Biochemist: The target is an RNA-binding S4 domain-containing protein from the FCB group: MRLDIFLKNTGLIKQRSEAKRACDAGRVQIGGQQAKASHAVVVGEQIHIATPSRLLDIEVLGIPERPPSRRDRRRFYRILREEYLDPYEDLSF

The starting binder is a nanobody: QLQLVESGGGLVQAGGSMRLSCAASRNIFYYYLGWHRQAPGKQRELVAKIHVVRTNYADSVKGRFTISRDNTKNTVYLQMNSLKVEDTAVYYCAAYDRSTSETYWGQGTQVTVSS

In silico complex, binder last:
């Protein structure tokens, strides 16, 4: 399954076009390198995802054969690390 | 360990435009990135910062300056439009590692705006 479709189907990124743009911008990484939207997702891979609302590191647990229900989306990945981006947080740097 | 190298500074007339670049020696994916400036006899001040796609600007530069990042090139940019003499300063690239609370600084690039 393509990475952009996987991100869409698991709800990690809401739209496939957004997932493709994130991959092209280097906001989706595997092994510390830009991941292509066409990358074939493999069970056990760690994927690093940056969205406007959060930074995520996930482990792939499974590949959905079809778009899962919202309840079932979490079955296909495990969150390893999550940082929420508070728009009102002011970091002193 | 993280090294930052600014480029693109120089002399420009008031009302002009200039683009600064900052090349990072390592993957910038997890860093908060920013530009600061220091005018002669003044304290260093924040100009703009970016984390992922979220941006914040000093009031004095809002609408004139744009920060951006390109993770594929490990580079952060500052597009400066409608430059004023008051924008004259040394501009520093900064990277903040939230996990260690460490800030890394470039050596700076001079921007001089003449009237």
């Amino acid at each position: 399954m393509r990475l952009d479709i996987f991100l869409k189907n698991t709800g990690l990124i809401k739209q496939r076009s957004e997932a493709k743009r994130a991959c092209d911008a280097g906001r989706v990484q595997i092994g510390g390198q830009q991941a292509k939207a066409s990358h074939a997702v493999v069970v056990g891979e760690q994927i690093h995802i940056a969205t406007p609302s959060r930074l995520l590191d996930i482990e792939v647990l499974g590949i959905p054969e079809r778009p899962p229900s919202r309840r079932d989306r979490r079955r296909f990945y495990r969150i390893l690390r999550e940082e929420y981006l508070d728009p009102y947080e002011d970091l002193s740097f | 360990q993280l090294q930052l190298v600014e480029s693109g500074g120089g002399l420009v007339q008031a009302g002009g435009s200039m683009r600064l670049s900052c090349a990072a020696s390592r993957n910038i994916f997890y860093y908060y990135l920013g530009w600061h400036r220091q005018a002669p006899g003044k304290q260093r001040e924040l100009v703009a910062k970016i984390h992922v796609v979220r941006t914040n600007y000093a009031d004095s530069v809002k609408g004139r300056f744009t920060i951006s990042r390109d993770n594929t090139k490990n580079t952060v940019y500052l597009q400066m439009n409608s430059l004023k003499v008051e924008d004259t300063a040394v501009y520093y690239c900064a990277a903040y590692d939230r996990s260690t609370s460490e800030t890394y600084w470039g050596q700076g690039t001079q921007v001089t705006v003449s009237s």

Structural biologist: The structures and binding changes discussed here are computational predictions, not observations.

Biochemist: With each chain numbered sequentially, not by antibody convention, does the binder substitution F29P improve or worsen binding?

Structural biologist: It greatly worsens predicted binding. F29, in CDR1, lies against the target's R27, Q29, H48, I49 and A50, and with proline no reliable complex emerges. Proline probably covers less of that patch and constrains the loop.

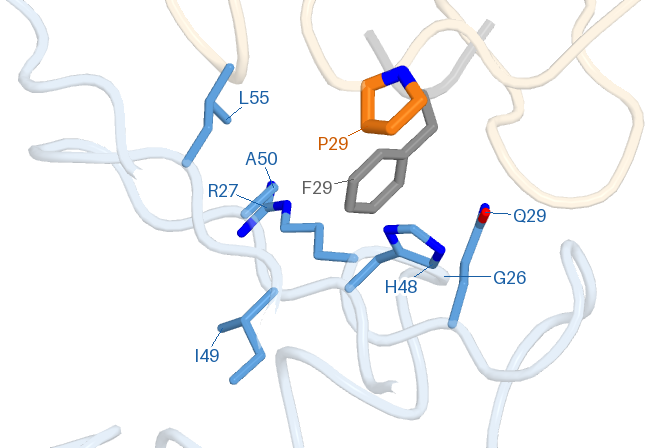
F29P near target R27, Q29, H48 and A50, with the old side chain gray, the new one orange and target residues blue. In every panel, a dashed line is a polar contact in that particular model; some don't hold up in repeat predictions, and the text doesn't count them.

Biochemist: Explain what F29L, H51D and R54K do to binding.

Structural biologist: They are predicted to impair it severely. Besides losing the F29 ring, the design alters CDR2, where H51 touches target L85, and R54 meets target P87 and hydrogen-bonds to the P52 backbone. Its placement is uncertain, and no single substitution can be blamed.

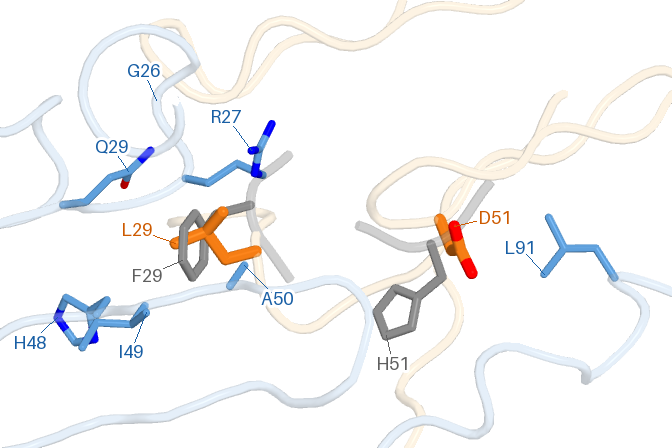
F29L and H51D with target R27, H48 and L91.

Biochemist: How do Y32F, V52A, V53I and R54G alter recognition?

Structural biologist: Modelled recognition worsens sharply, with no dependable pose. Binder Y32 loses the hydroxyl that bonds to target E83, V52 shrinks beside target A50, L55 and L85, and V53 grows beside target R27 and P52. Glycine removes the R54 side chain, so lost contact surface may contribute.

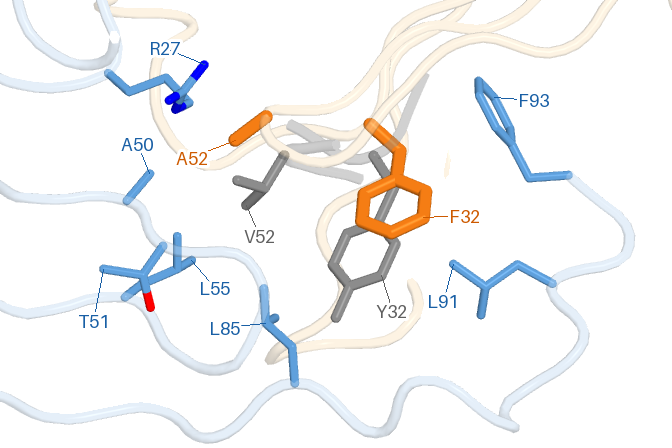
Y32F and V52A with target A50, L55, L85 and F93.

Biochemist: Evaluate N27L, Y32K and H51M: better binder, worse or equivalent?

Structural biologist: A far worse binder, by prediction. Leucine cannot reproduce binder N27's hydrogen bonds to target Q29 and the G32 backbone, lysine brings charge toward the target's nonpolar L91 and F93, and methionine changes the partner of target L85. Without a trustworthy structure, these remain possible causes.

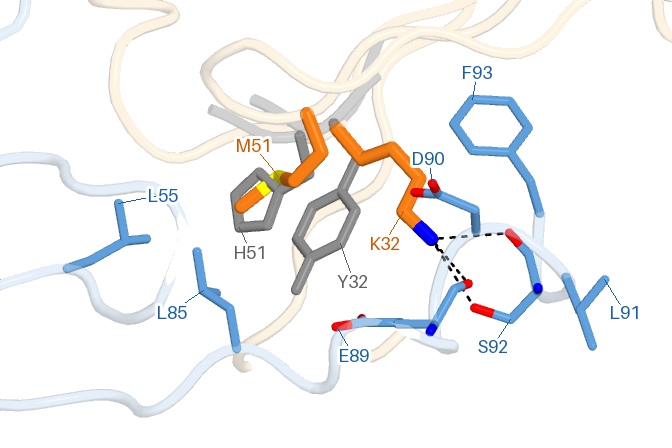
Y32K and H51M with target L85, L91 and F93.

Biochemist: Assess whether F29L, Y32L and R54K damage binding.

Structural biologist: They do; computed binding suffers badly. The binder gives up rings that meet target H48 and F93, along with the arginine beside target P52 and P87. The new arrangement is too uncertain to show which loss matters.

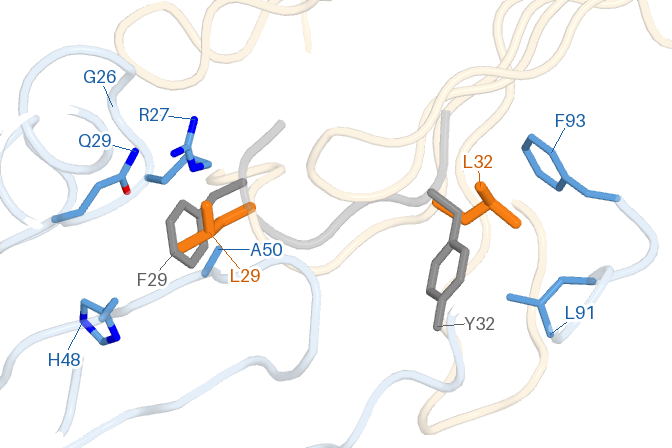
F29L and Y32L with target Q29, H48, L91 and F93.

Biochemist: Might a design with N27H, L33M and Y96M bind more poorly?

Structural biologist: Yes, much poorer binding is expected. Binder N27 bonds to target Q29 and G32, L33 only grazes target F93, and Y96, in CDR3, rests on target L91 and F93. Flexible methionine may replace that ring poorly, though no convincing pose is available to check.

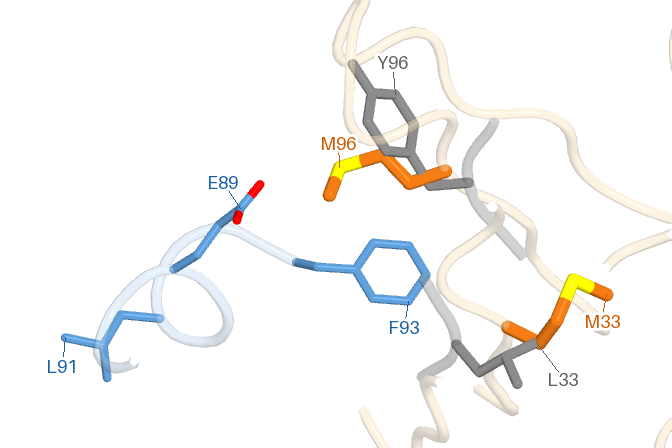
Y96M and L33M with target E89, L91 and F93.

Biochemist: Do N27S, L33Q and A94S improve or worsen binding?

Structural biologist: They worsen it greatly in the model, leaving the complex unresolved. S27 may be too short for the bonds to target Q29 and G32, while the other substitutions put polar groups near target F93, which binder A94 normally contacts.

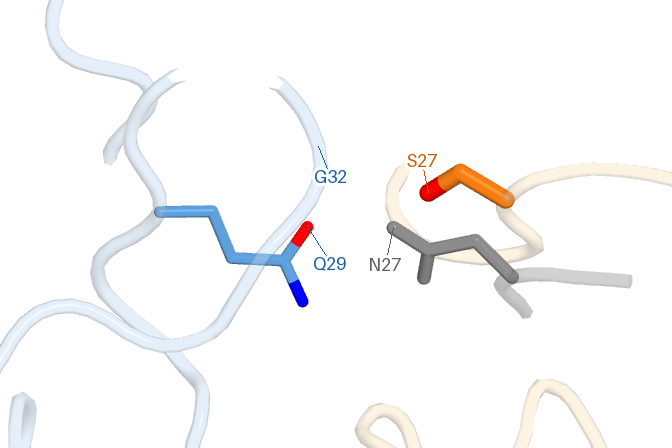
N27S with target Q29 and G32.

Biochemist: What do H51D, V53I and D97L do to binding?

Structural biologist: They enhance predicted binding, and this design becomes the incumbent. Binder D51 now just brushes target L85, I53 keeps target P52 but leaves R27, and position 97 in CDR3 has no stable contact either way. The benefit may be indirect: binder Y32 gains target L85, while R98 settles against target E83 and bonds to the Y84 backbone.

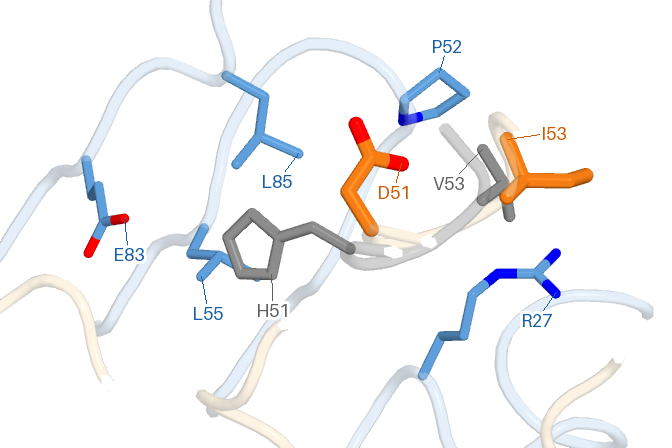
V53I and H51D with target R27, P52 and L85.

Biochemist: With those carried forward, how do N27Y, F29S, Y30V and R54S alter recognition?

Structural biologist: Predicted recognition becomes far worse, with no clear docking. The design replaces binder N27 and Y30, which bond to target Q29, G32, H48 and D57, and leaves small serines where F29 and R54 cover the target. It probably strips away too much interface.

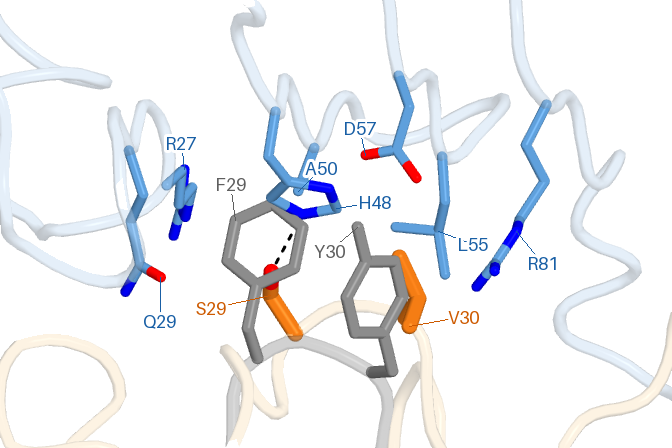
F29S and Y30V with target Q29, H48 and D57.

Biochemist: Is a design with Y30N, K49F, V52M and T103W better, worse or equivalent?

Structural biologist: Much worse, as modelled. Binder Y30 bonds to target H48 and D57, V52 fits against target A50, T51 and L85, and K49 contacts target F93, which T103 skims. Bulkier residues might crowd those last sites, but the new contacts cannot be established.

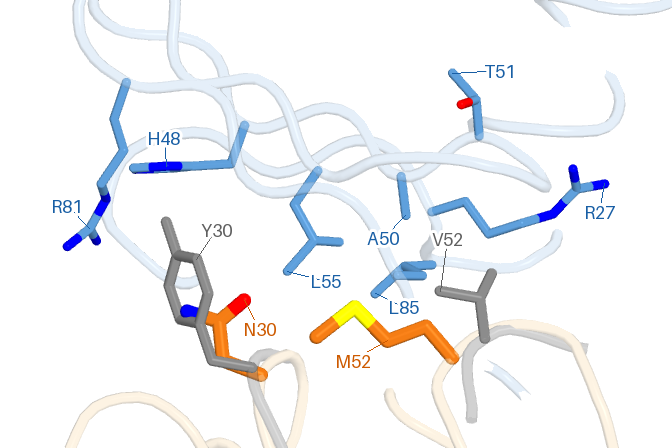
V52M and Y30N with target H48, A50, T51 and L85.

Biochemist: Do Y30F, Y32M, R54Y and R98H damage binding?

Structural biologist: They do; predicted binding suffers. Binder F30 trades hydrogen bonds for broader packing, M32 retains only target F93, and Y54 still bonds to the target's P52 backbone. H98 loses arginine's salt bridges to target E83 and E89. The binder also shifts, breaking its N27 bonds, so added packing apparently fails to repay the polar losses.

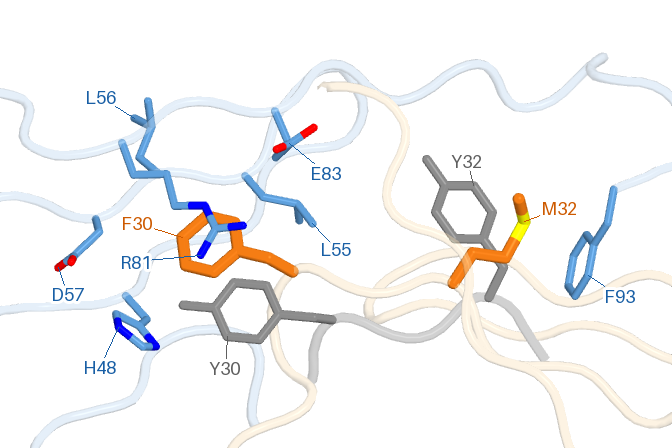
Y30F and Y32M with target H48, D57, E83 and F93.

Biochemist: Might F29L alone bind more poorly?

Structural biologist: Yes, far poorer binding is expected. Leucine keeps target R27, Q29, H48 and A50 but loses I49. Binder Y30 also loses its bond to target H48, and Y32 its bond to target E83, suggesting that the ring helps position these tyrosines.

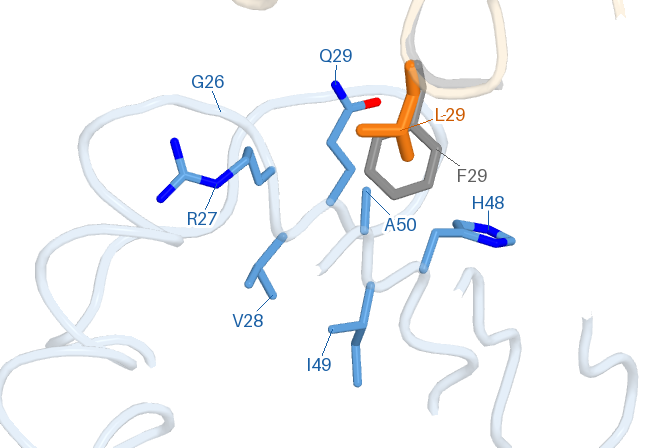
F29L with target R27, Q29, H48 and I49.

Biochemist: Can you tell me whether Y30K improves or worsens binding?

Structural biologist: It worsens computed binding greatly. Lysine exchanges hydrogen bonds with target H48 and D57 for a D57 salt bridge and contact with L55. Binder Y32 and R54 lose their bonds to target E83 and the L85 backbone, which may outweigh the new charge pair.

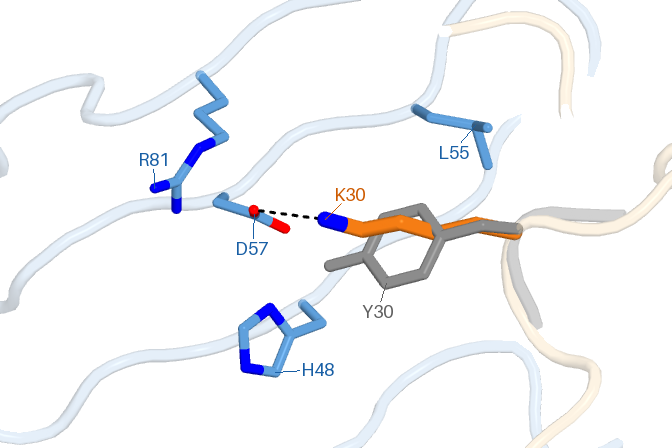
Y30K with target H48, L55, D57 and R81.

Biochemist: Explain what Y32L does to binding.

Structural biologist: It leaves predicted binding about unchanged, so the incumbent stays. Leucine keeps target L91 but gives up L85, F93 and the E83 hydrogen bond, while binder V52 gains target R27. A smaller hydrophobic residue seems sufficient here.

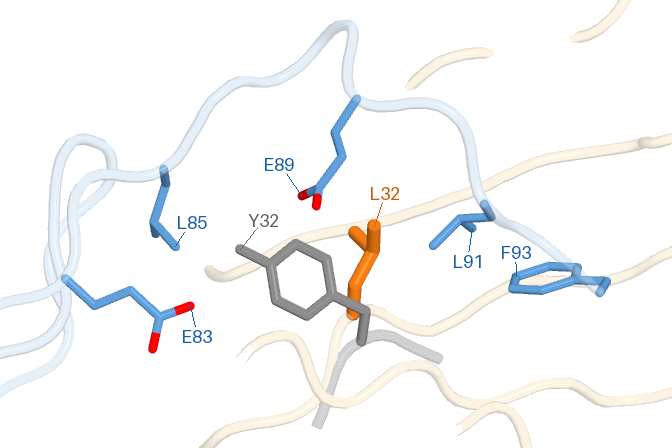
Y32L with target E83, L85, L91 and F93.

Biochemist: How do Y32F, L33I and S99M alter recognition?

Structural biologist: Modelled recognition is essentially unchanged, and none is kept. Binder F32 preserves the ring's packing without the bond to target E83, I33 remains marginal to target F93, and M99 in CDR3 newly reaches target R81. Losses elsewhere, including binder A94 against target F93, may offset that gain.

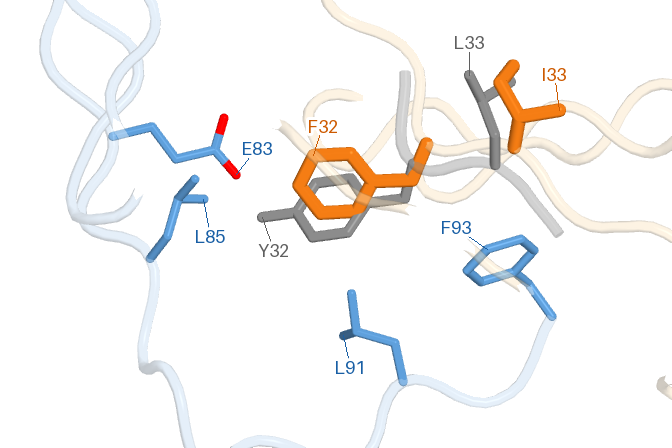
Y32F and L33I with target E83, L91 and F93.

Biochemist: Evaluate F29L, Y30F and R98Y: better, worse or equivalent?

Structural biologist: A far worse binder is predicted, with no credible pose. Along with the F29 ring, it loses the Y30 hydroxyl facing target H48 and D57, and the R98 charge paired with target E83 and E89. Those acidic residues plausibly lack partners now.

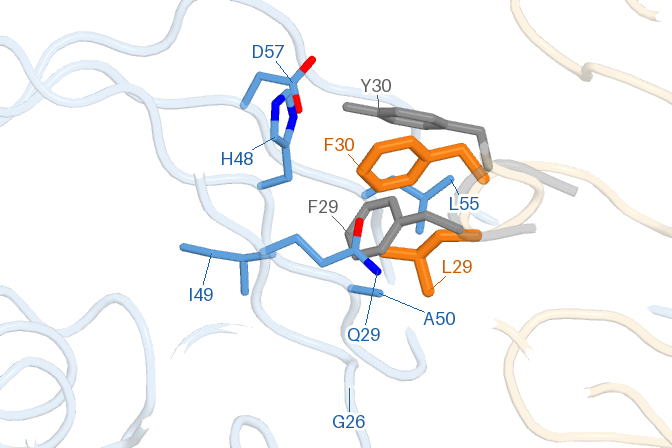
F29L and Y30F with target Q29, H48 and D57.

Biochemist: Assess whether F29L, Y32L, S99R and S101K damage binding.

Structural biologist: They don't; predicted binding improves, making this the incumbent. Binder L29 again loses target I49, and L32 holds target L91 and F93. Y30 drops its bond to target H48 but gains L55 and a bond to the L56 backbone. In CDR3, R99 sits near the like-charged target R81 and K101 makes no lasting contact, so the contacts don't readily explain the gain. Evidently the effect of F29L depends on its companions.

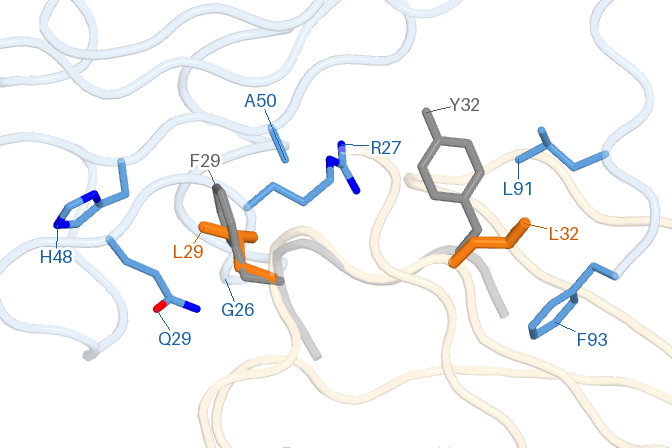
F29L and Y32L with target R27, H48, L91 and F93.

Biochemist: On that incumbent, might Y30K bind more poorly?

Structural biologist: No; it is predicted to bind better, and is kept. Lysine gives up tyrosine's hydrogen bonds to target D57 and the I49 and L56 backbones, but lies along L55 and forms a salt bridge with D57, despite the target's positive R81 nearby. Earlier, Y30K costs binder Y32 its bond to target E83. With L32 there is no such bond to lose, which may help explain the reversal.

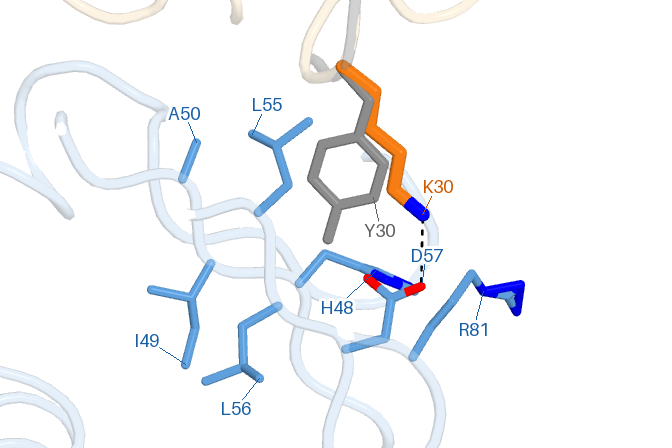
Y30K with target L55, L56, D57 and R81.

Biochemist: Which design is best overall?

Structural biologist: The one carrying F29L, Y30K, Y32L, H51D, V53I, D97L, S99R and S101K, confidently modelled and predicted to bind far better than the start: QLQLVESGGGLVQAGGSMRLSCAASRNILKYLLGWHRQAPGKQRELVAKIDVIRTNYADSVKGRFTISRDNTKNTVYLQMNSLKVEDTAVYYCAAYLRRTKETYWGQGTQVTVSS

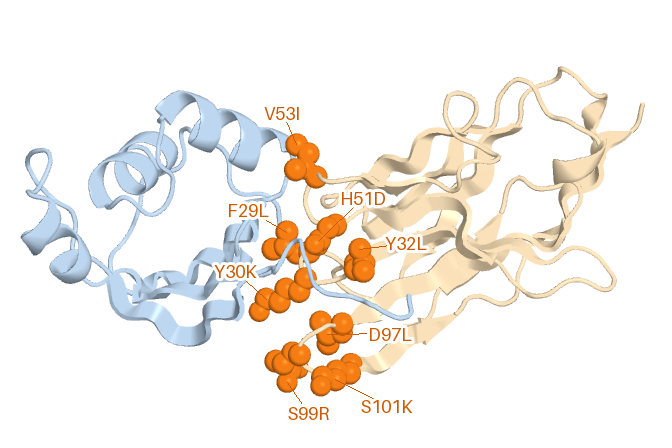
The final complex, with the target pale blue, the binder pale orange and side chains that differ from the start as orange spheres.

Biochemist: What does this target want from a binder?

Structural biologist: The predictions favor nonpolar cover for target L91 and F93, supplied by binder L32, A94 and Y96, with K49 and T103 alongside. They favor a sizeable hydrophobic residue at binder position 29, against target R27, Q29, H48 and A50, and branched hydrophobic residues at 52 and 53, beside target A50 to P52.

Around that packing, the best design pairs binder K30 with target D57 and R98 with target E89. It also keeps binder N27 bonded to target Q29 and G32, and R54 against target P87. Designs that replace N27, R54, Y96 or R98 all fare worse, though always with other substitutions present.

The predictions argue against proline at 29 and, less directly, against new polar groups near target F93. Above all, CDR1 is best judged as a unit: L29 and K30 each fare badly beside the original aromatic residues, yet are favored together in a design that also carries L32, R99 and K101.